# Tuning a nanobody against a NifU family protein

The target is a NifU family protein from an unclassified Luteitalea, possibly a single domain of it. Its binding site is largely helical, with hydrophobic side chains bordered by charged ones, notably arginines.

Target sequence: MPSRTAVEGVLTRVRPYLAADGGDIQLVELAGDEVRIRLVGACADCPTSHMTLHVGIERALRRLDPGLRLVQVA

Starting nanobody: QVQLQESGGGLVQAGGSLRLSCAASGSTSNINDDDWDRQAPGKQRELVATIEKGGSTNYADSVKGRFTISRDNAKNTVYLQMNSLKPEDTAVYYCNASRWSRHMLYIEYWGQGTQVTVSS

Here is the predicted structure of the unmutated complex.
């Protein structure tokens, strides 16, 4: 199982792409194979971006560990 | 716009080797990651190898030590060297290229796949 530090490293590599448009991402919890995150700022309010962000962030996590699942929380 | 074409698949006996190629054309300079995925019959597609733009690689545990991903930037081609093949490696292998874009978009490009069959 990947550590919180390794997961945070993945999120850090994604953040520049979110920040360019005023968004950010918070790691809320690691629960088994679920990575629970919260989208904040500009990306929290754009439904179209949620779908593509989910795919892209989950793909990045799966490059670290293919068993990981992304869960977006409010 | 990026187009990906896989080649190098085929039938091989267990313990053998194959080298898959993924030739890319189009606007490839903005690609962040190149991956190889595979999908065996009746199973979900799984990511097996990745190479970042900067050259860092990672592998699924099931292929670590046996598969090597590499990229030739002059040829715009990504390779998967598969050694010590097992029947469990039988699958359609897909290459994937992906990038992030403005407006928080994630863009993926997929090849059509190449069959690898490993007989016992």
């Amino acid at each position: 199982m990947p550590s919180r530090t390794a997961v945070e490293g993945v999120l850090t590599r994604v953040r520049p792409y979110l920040a360019a448009d005023g968004g950010d991402i918070q790691l809320v919890e690691l629960a088994g194979d679920e990575v629970r995150i919260r989208l904040v700022g500009a990306c929290a309010d754009c439904p179209t971006s949620h779908m593509t962000l989910h795919v892209g962030i989950e793909r990045a996590l799966r490059r670290l560990d293919p068993g990981l699942r992304l869960v977006q929380v409010a | 716009q990026v187009q990906l074409q896989e080649s190098g698949g085929g039938l091989v006996q267990a313990g053998g080797s194959l080298r898959l190629s993924c030739a890319a054309s189009g606007s490839t300079s903005n690609i962040n990651d190149d991956d190889w995925d595979r999908q065996a019959p009746g199973k979900q597609r799984e990511l097996v190898a990745t190479i970042e733009k900067g050259g860092s690689t990672n592998y699924a545990d099931s292929v670590k030590g046996r598969f090597t991903i590499s990229r030739d930037n002059a040829k715009n081609t990504v390779y998967l060297q598969m050694n010590s093949l097992k029947p469990e490696d039988t699958a359609v292998y897909y290459c994937n290229a992906s990038r992030w874009s403005r407006h928080m978009l994630y863009i993926e490009y997929w090849g059509q796949g190449t069959q690898v069959t490993v007989s016992s």

All structures and binding effects here are computed by a model, not measured. Numbering runs sequentially along each chain and follows no antibody scheme. Each variant is made from and compared with the reference, the best design so far.

## 1. Y106F

Binder Tyr106, in CDR3, lies against target Thr52, Val55, Gly56 and Arg59 and hydrogen-bonds to Arg63. If we make Y106F, do we lose affinity?

Prediction: No, we gain modelled affinity, and this becomes the reference.

Phe106 keeps the packing, gives up the Arg63 bond and gains a backbone hydrogen bond to target Thr52. The ring seems to matter more than the hydroxyl.

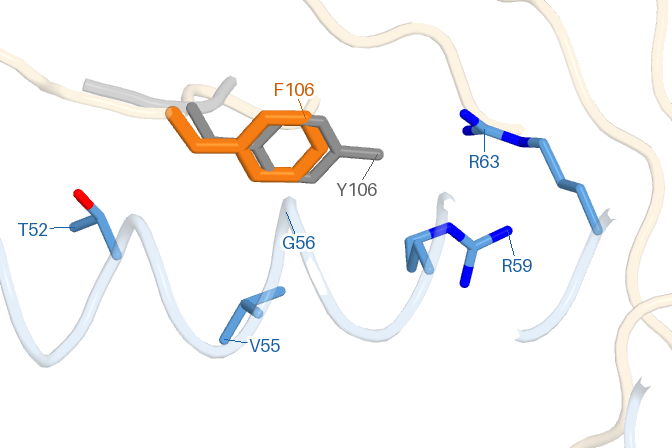
Y106F beside target Thr52, Val55, Gly56, Arg59 and Arg63, with the old side chain gray, the new orange and target residues blue. These views use one predicted model apiece and draw its polar contacts as dashes; only those that persist from model to model count as bonds in the text.

## 2. W100F and L105E

In CDR3, Trp100 covers target Val14, Tyr17, Leu53, Gly56 and Ile57, while Leu105 touches target Thr48. Do W100F and L105E damage the interface?

Prediction: Yes, binding is expected to suffer greatly.

Phe100 reaches the same residues and Glu105 grazes target Thr52, but binder Arg102 loses its salt bridge to target Asp21. Either substitution could be responsible.

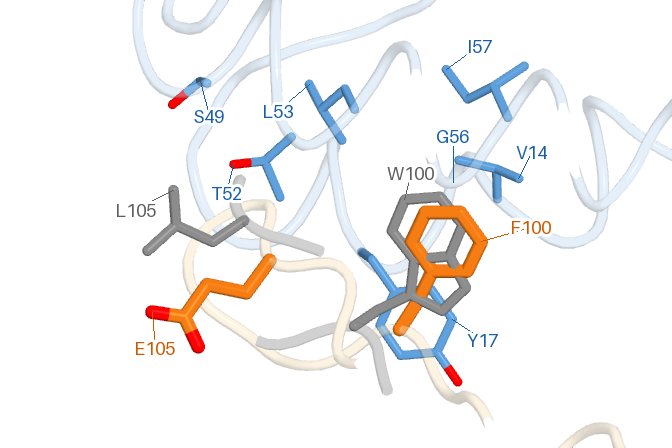
W100F and L105E with target Val14, Tyr17, Thr52, Leu53 and Ile57.

## 3. N32Q and S101T

Asn32 in CDR1 hydrogen-bonds to target Tyr17, while Ser101 in CDR3 has no lasting target contact. Should N32Q with S101T be avoided?

Prediction: Yes, in this reference, as computed binding drops.

The longer Gln32 keeps the hydrogen bond, and Thr101 brushes the same tyrosine. Binder Arg102 again parts from target Asp21, which may contribute.

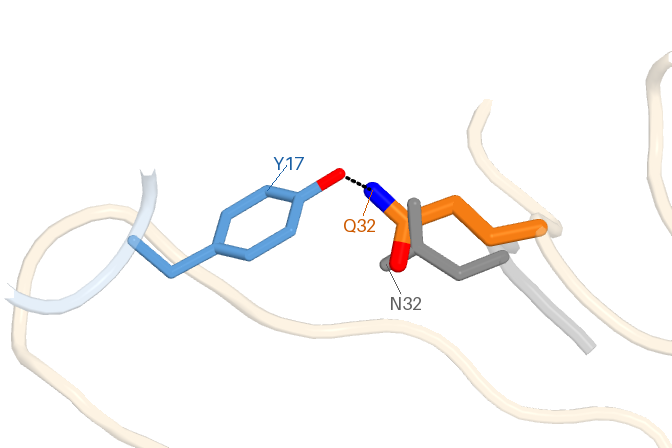
N32Q beside target Tyr17.

## 4. D35N and F106L

Asp35 in CDR1 forms salt bridges with target Arg59 and Arg63, and binder Phe106 rests on the helix bearing them. Is D35N with F106L worth making?

Prediction: Probably not; binding is predicted to fall steeply.

No reliable arrangement of the complex emerges. Removing a charge and a flat ring may both be costly, but the effects cannot be separated.

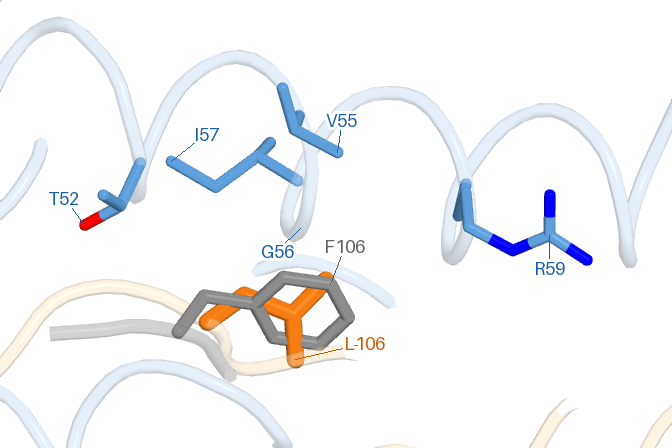
F106L laid onto the reference pose, near target Thr52, Val55, Gly56 and Arg59.

## 5. S101T

Binder Ser101 has no regular partner on the target. Does S101T alone weaken the interaction?

Prediction: Yes, the modelled interaction is much weaker.

Thr101 finds no partner either, but neighbouring contacts rearrange, and binder Phe106 loses its backbone bond to target Thr52. The branched side chain may alter the loop's shape, with consequences that depend on its surroundings.

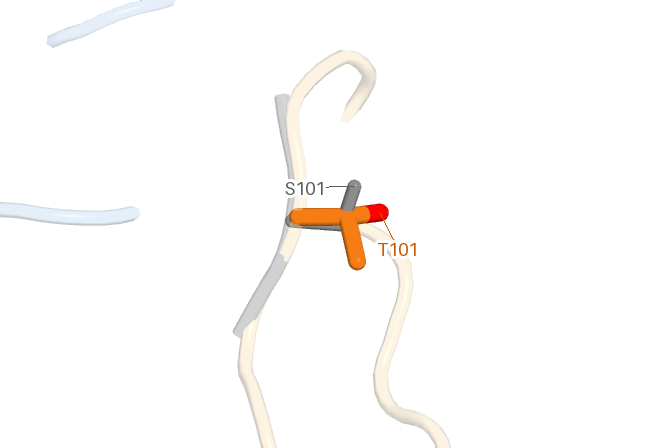
S101T, with no target residue close enough to draw.

## 6. E52Q

Glu52 in CDR2 only just reaches target Arg13. Is complex formation favoured or disfavoured by E52Q?

Prediction: Strongly disfavoured in the model.

Gln52 keeps that marginal contact, while binder Trp100 loses target Ile57 and binder Arg102 loses target Asp21. Opposite charges attract without close contact, so the glutamate may contribute more than its light touch suggests.

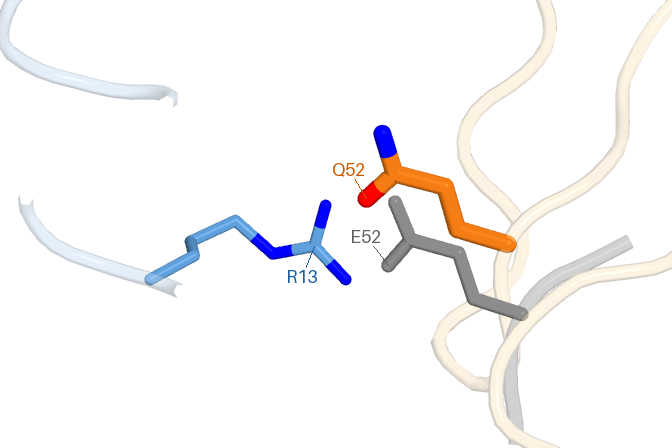
E52Q beside target Arg13.

## 7. L105E and F106R

Binder Leu105 meets target Thr48, and binder Phe106 covers target Thr52, Val55, Gly56 and Arg59. If we make L105E and F106R, do we lose affinity?

Prediction: Yes, predicted affinity falls sharply.

The model cannot place the nanobody with any certainty. Arginine at 106 would plausibly be repelled by target Arg59, though Glu105 may share the blame.

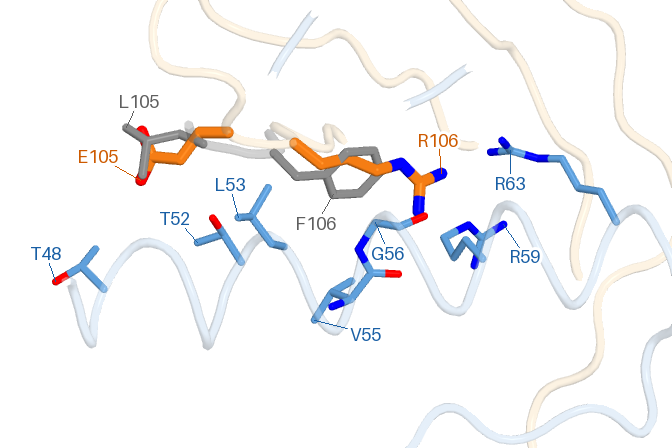
L105E and F106R laid onto the reference pose, near target Thr48, Thr52, Arg59 and Arg63.

## 8. D33V and E52D

Asp33 in CDR1 forms a salt bridge with target Arg63, and binder Glu52 skims target Arg13. Can you tell whether D33V with E52D damages the interface?

Prediction: It does; binding is expected to suffer badly.

Val33 still touches target Arg63 but cannot pair with its charge, and the shorter Asp52 makes no consistent contact. Attraction to both arginines may be reduced.

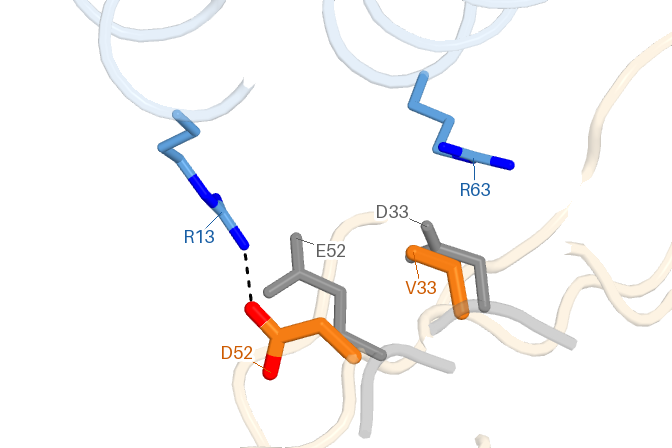
D33V and E52D with target Arg13 and Arg63.

## 9. D35V and H103K

Binder Asp35 pairs with target Arg59 and Arg63, while the backbone of His103 in CDR3 hydrogen-bonds to target Asp21 and Ser49. Should D35V with H103K be avoided?

Prediction: Yes, computed binding drops a long way.

The complex is too uncertain for contacts to be read. Loss of the Asp35 charge, shared with variant 4, is a suspect, although neither variant isolates it.

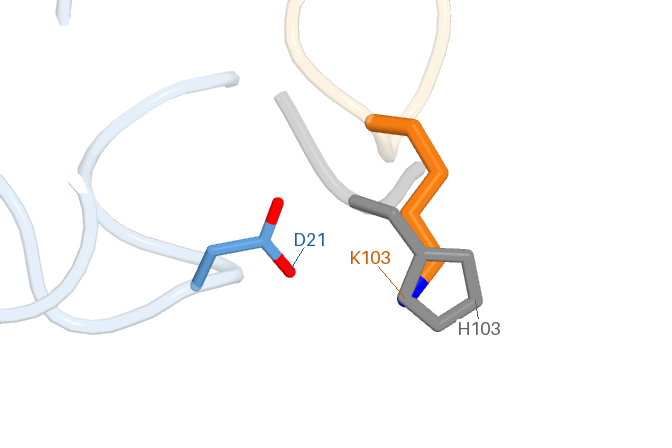
H103K beside target Asp21.

## 10. D33N and W100F

Binder Asp33 pairs with target Arg63, and binder Trp100 occupies the hydrophobic patch around target Val14 and Ile57. Is D33N with W100F worth it?

Prediction: Probably not here; binding is predicted to fall.

The nanobody shifts. Asn33 meets target Arg13, while Phe100 adds target Arg13 and Ala60 and leaves Leu53. Binder Asp35 and Asp37 lose their salt bridges to target Arg59, perhaps outweighing the gains.

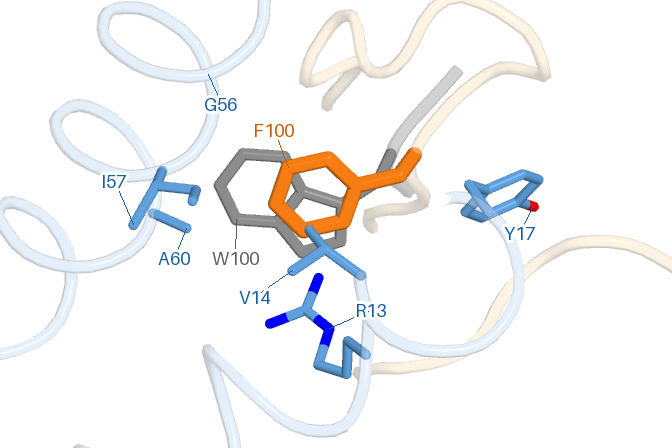
W100F with target Arg13, Val14, Tyr17, Ile57 and Ala60, the old binder laid onto the new pose.

## 11. H103R and E108W

Binder His103 holds target Asp21 and Ser49 through its backbone, and Glu108 in CDR3 forms a salt bridge with target Arg59. Do H103R and E108W weaken the interaction?

Prediction: Yes, a severe weakening is expected.

No dependable binding geometry is found. Together the substitutions make the nanobody more positive, which probably suits this arginine-rich site poorly.

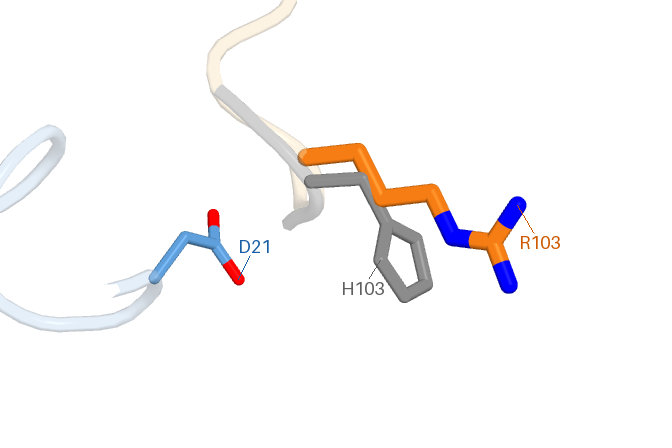
H103R beside target Asp21.

## 12. M104Y and L105K

Met104 in CDR3 nestles among target Leu18, Asp21, Ala42 and Cys43, while binder Leu105 touches target Thr48. Is complex formation favoured or disfavoured by M104Y with L105K?

Prediction: Favoured in the model, and both join the reference.

Tyr104 keeps those neighbours, extends its packing to target Ser49 and Leu53 and hydrogen-bonds to the Asp21 backbone. Lys105 hardly reaches target Thr52. The contacts point to the tyrosine's broad ring and polar tip, but it is not tested alone.

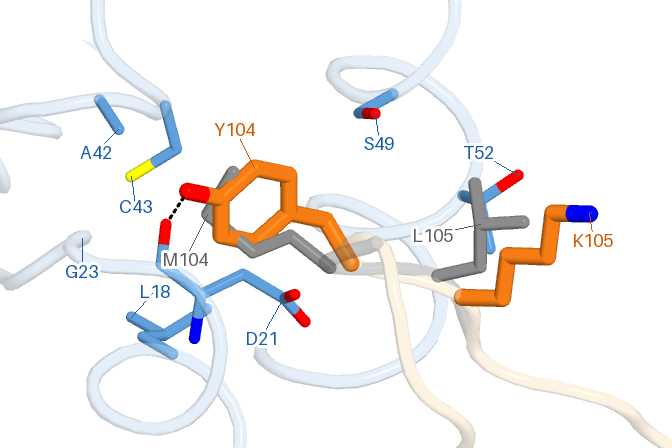
M104Y and L105K with target Leu18, Asp21, Ala42, Cys43, Ser49 and Thr52.

## 13. N32Q and D33N

Binder Asn32 hydrogen-bonds to target Tyr17, and binder Asp33 pairs with target Arg63. If we make N32Q and D33N, do we lose affinity?

Prediction: No, predicted affinity rises, and the reference takes both.

Gln32 now leans on the tyrosine as well as bonding to it. Asn33 replaces the salt bridge with a hydrogen bond, and binder Phe106 regains its backbone bond to target Thr52. A neutral amide appears sufficient at 33 in this setting.

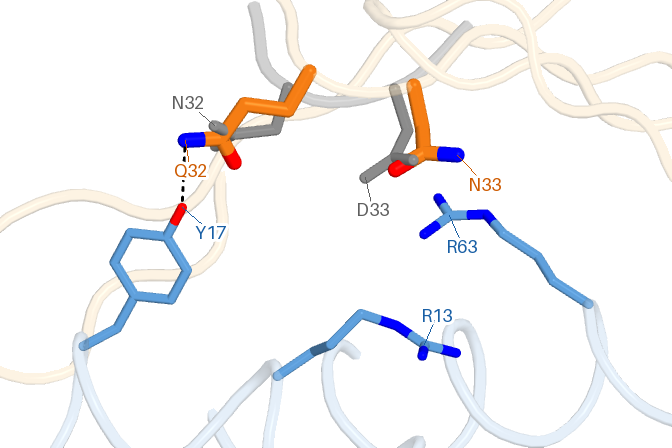
N32Q and D33N with target Arg13, Tyr17 and Arg63.

## 14. E52Q and W100F

Binder Glu52 sits at the edge of target Arg13, and binder Trp100 still covers the hydrophobic patch. Would E52Q with W100F damage the interface?

Prediction: Yes, binding is expected to suffer.

Both new residues keep the old contacts, but binder Asn33 loses its bond to target Arg63 and binder Phe106 loses contact with target Arg59. Given variant 6, the missing charge is a plausible cause.

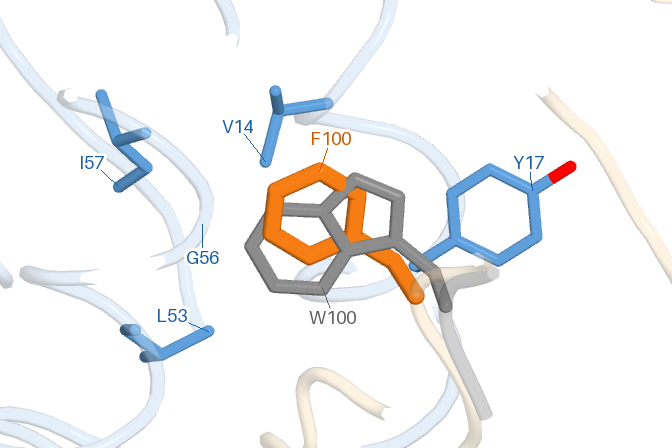
W100F with target Val14, Tyr17, Leu53, Gly56 and Ile57.

## 15. N96Y and K105L

In CDR3, Asn96 and Lys105 make only glancing contact with target Arg59 and Thr52, respectively. Should N96Y with K105L be avoided?

Prediction: Not necessarily; the computed effect is about neutral, so the reference stays.

The nanobody repositions, with Tyr96 against target Arg63 and binder Gln32 and Asn33 moving to target Arg13. Leu105 remains peripheral. Gained and lost contacts may roughly cancel.

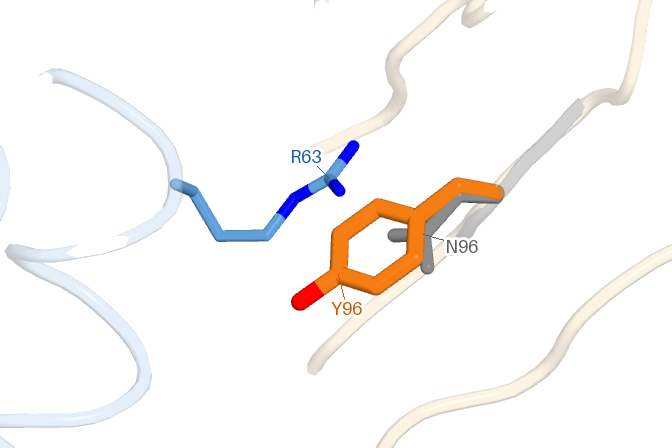
N96Y beside target Arg63, the old binder laid onto the new pose.

## 16. N33S and K105F

Binder Asn33 touches and hydrogen-bonds to target Arg63, while binder Lys105 grazes target Thr52. Is N33S with K105F worth a try?

Prediction: Probably not; a large fall in binding is predicted.

Ser33 keeps the hydrogen bond without the packing, and Phe105 settles against target Thr52. These small differences do not explain the size of the loss.

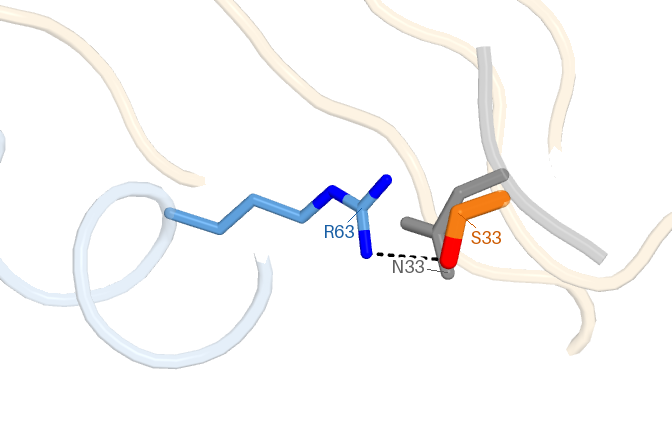
N33S beside target Arg63.

## 17. T50W and N96Q

Thr50 in CDR2 rests against target Arg63, and binder Asn96 lightly touches target Arg59. Do T50W and N96Q weaken the interaction?

Prediction: Yes, the modelled interaction weakens greatly.

Each new side chain lies against its arginine, but binder Gln32 and Asn33 lose their hydrogen bonds to target Tyr17 and Arg63. The added bulk may displace CDR1.

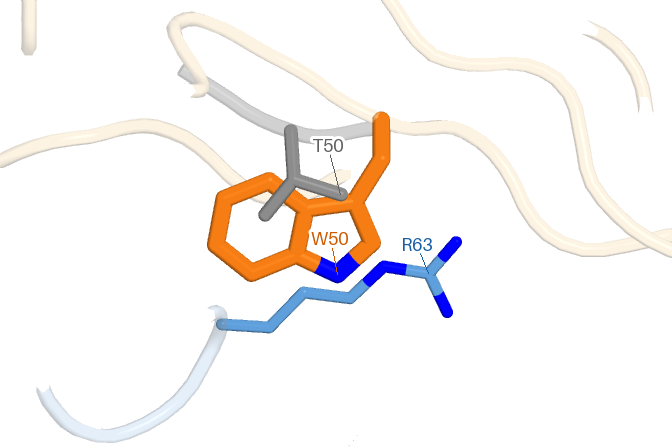
T50W beside target Arg63.

## 18. W100F and S101T

Binder Trp100 contacts target Val14, Tyr17, Leu53, Gly56 and Ile57, while binder Ser101 has no stable partner. Is complex formation favoured or disfavoured by W100F with S101T?

Prediction: Favoured in the model, making this the reference.

The pose changes. Phe100 leaves target Leu53 and adds Val10, Arg13 and Ala60, while Thr101 brushes target Tyr17. Binder Gln32 and Asn33 move onto target Arg13. Both substitutions appear in earlier losing variants, so their value probably depends on each other or on the substitutions already kept.

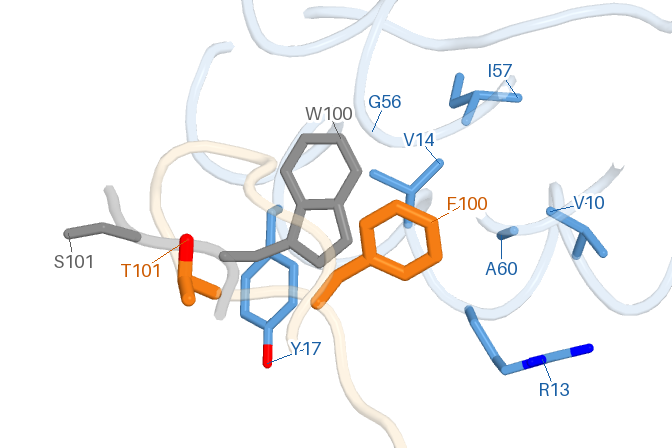
W100F and S101T with target Val10, Arg13, Val14, Tyr17 and Ala60, the old binder laid onto the new pose.

## What this target wants

Variant 18 is the best design overall, with far better predicted binding than the start. It carries N32Q, D33N, W100F, S101T, M104Y, L105K and Y106F.

Final nanobody: QVQLQESGGGLVQAGGSLRLSCAASGSTSNIQNDDWDRQAPGKQRELVATIEKGGSTNYADSVKGRFTISRDNAKNTVYLQMNSLKPEDTAVYYCNASRFTRHYKFIEYWGQGTQVTVSS

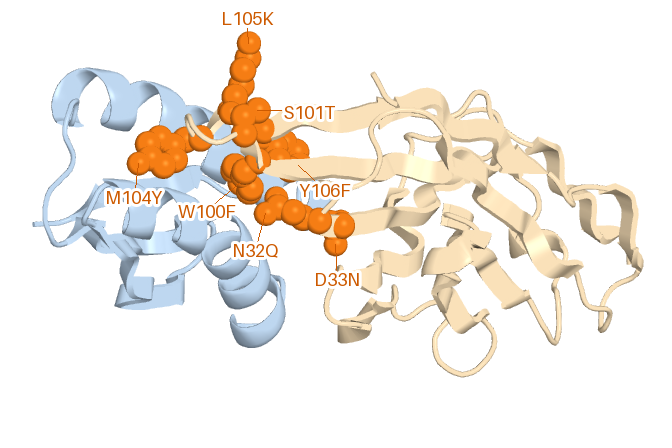
The final complex, with the target pale blue, the binder pale orange and side chains that differ from the start as orange spheres.

The predictions favour an aromatic core in CDR3. Phe100 covers the hydrophobic patch around target Val14 and Ile57, Tyr104 lies by target Leu18 and Leu53 and hydrogen-bonds to Asp21, and Phe106 rests along the target helix from Gly56 to Arg63.

Around this core, they favour acids facing the target's arginines. In the final model, binder Asp35, Asp37 and Glu108 pair with target Arg63, Glu108 also with target Arg59, and binder Glu52 with target Arg13. Binder Arg102 complements target Asp21, and neutral amides serve at binder positions 32 and 33.

The predictions argue against neutralising binder Glu52. Less directly, since the evidence comes from paired substitutions, they discourage removing the acids at 35 or 108, giving up the ring at 106 or adding bulk at 50. Phe100 and Thr101 are favoured only together in the final setting, so neither should be assumed to help elsewhere.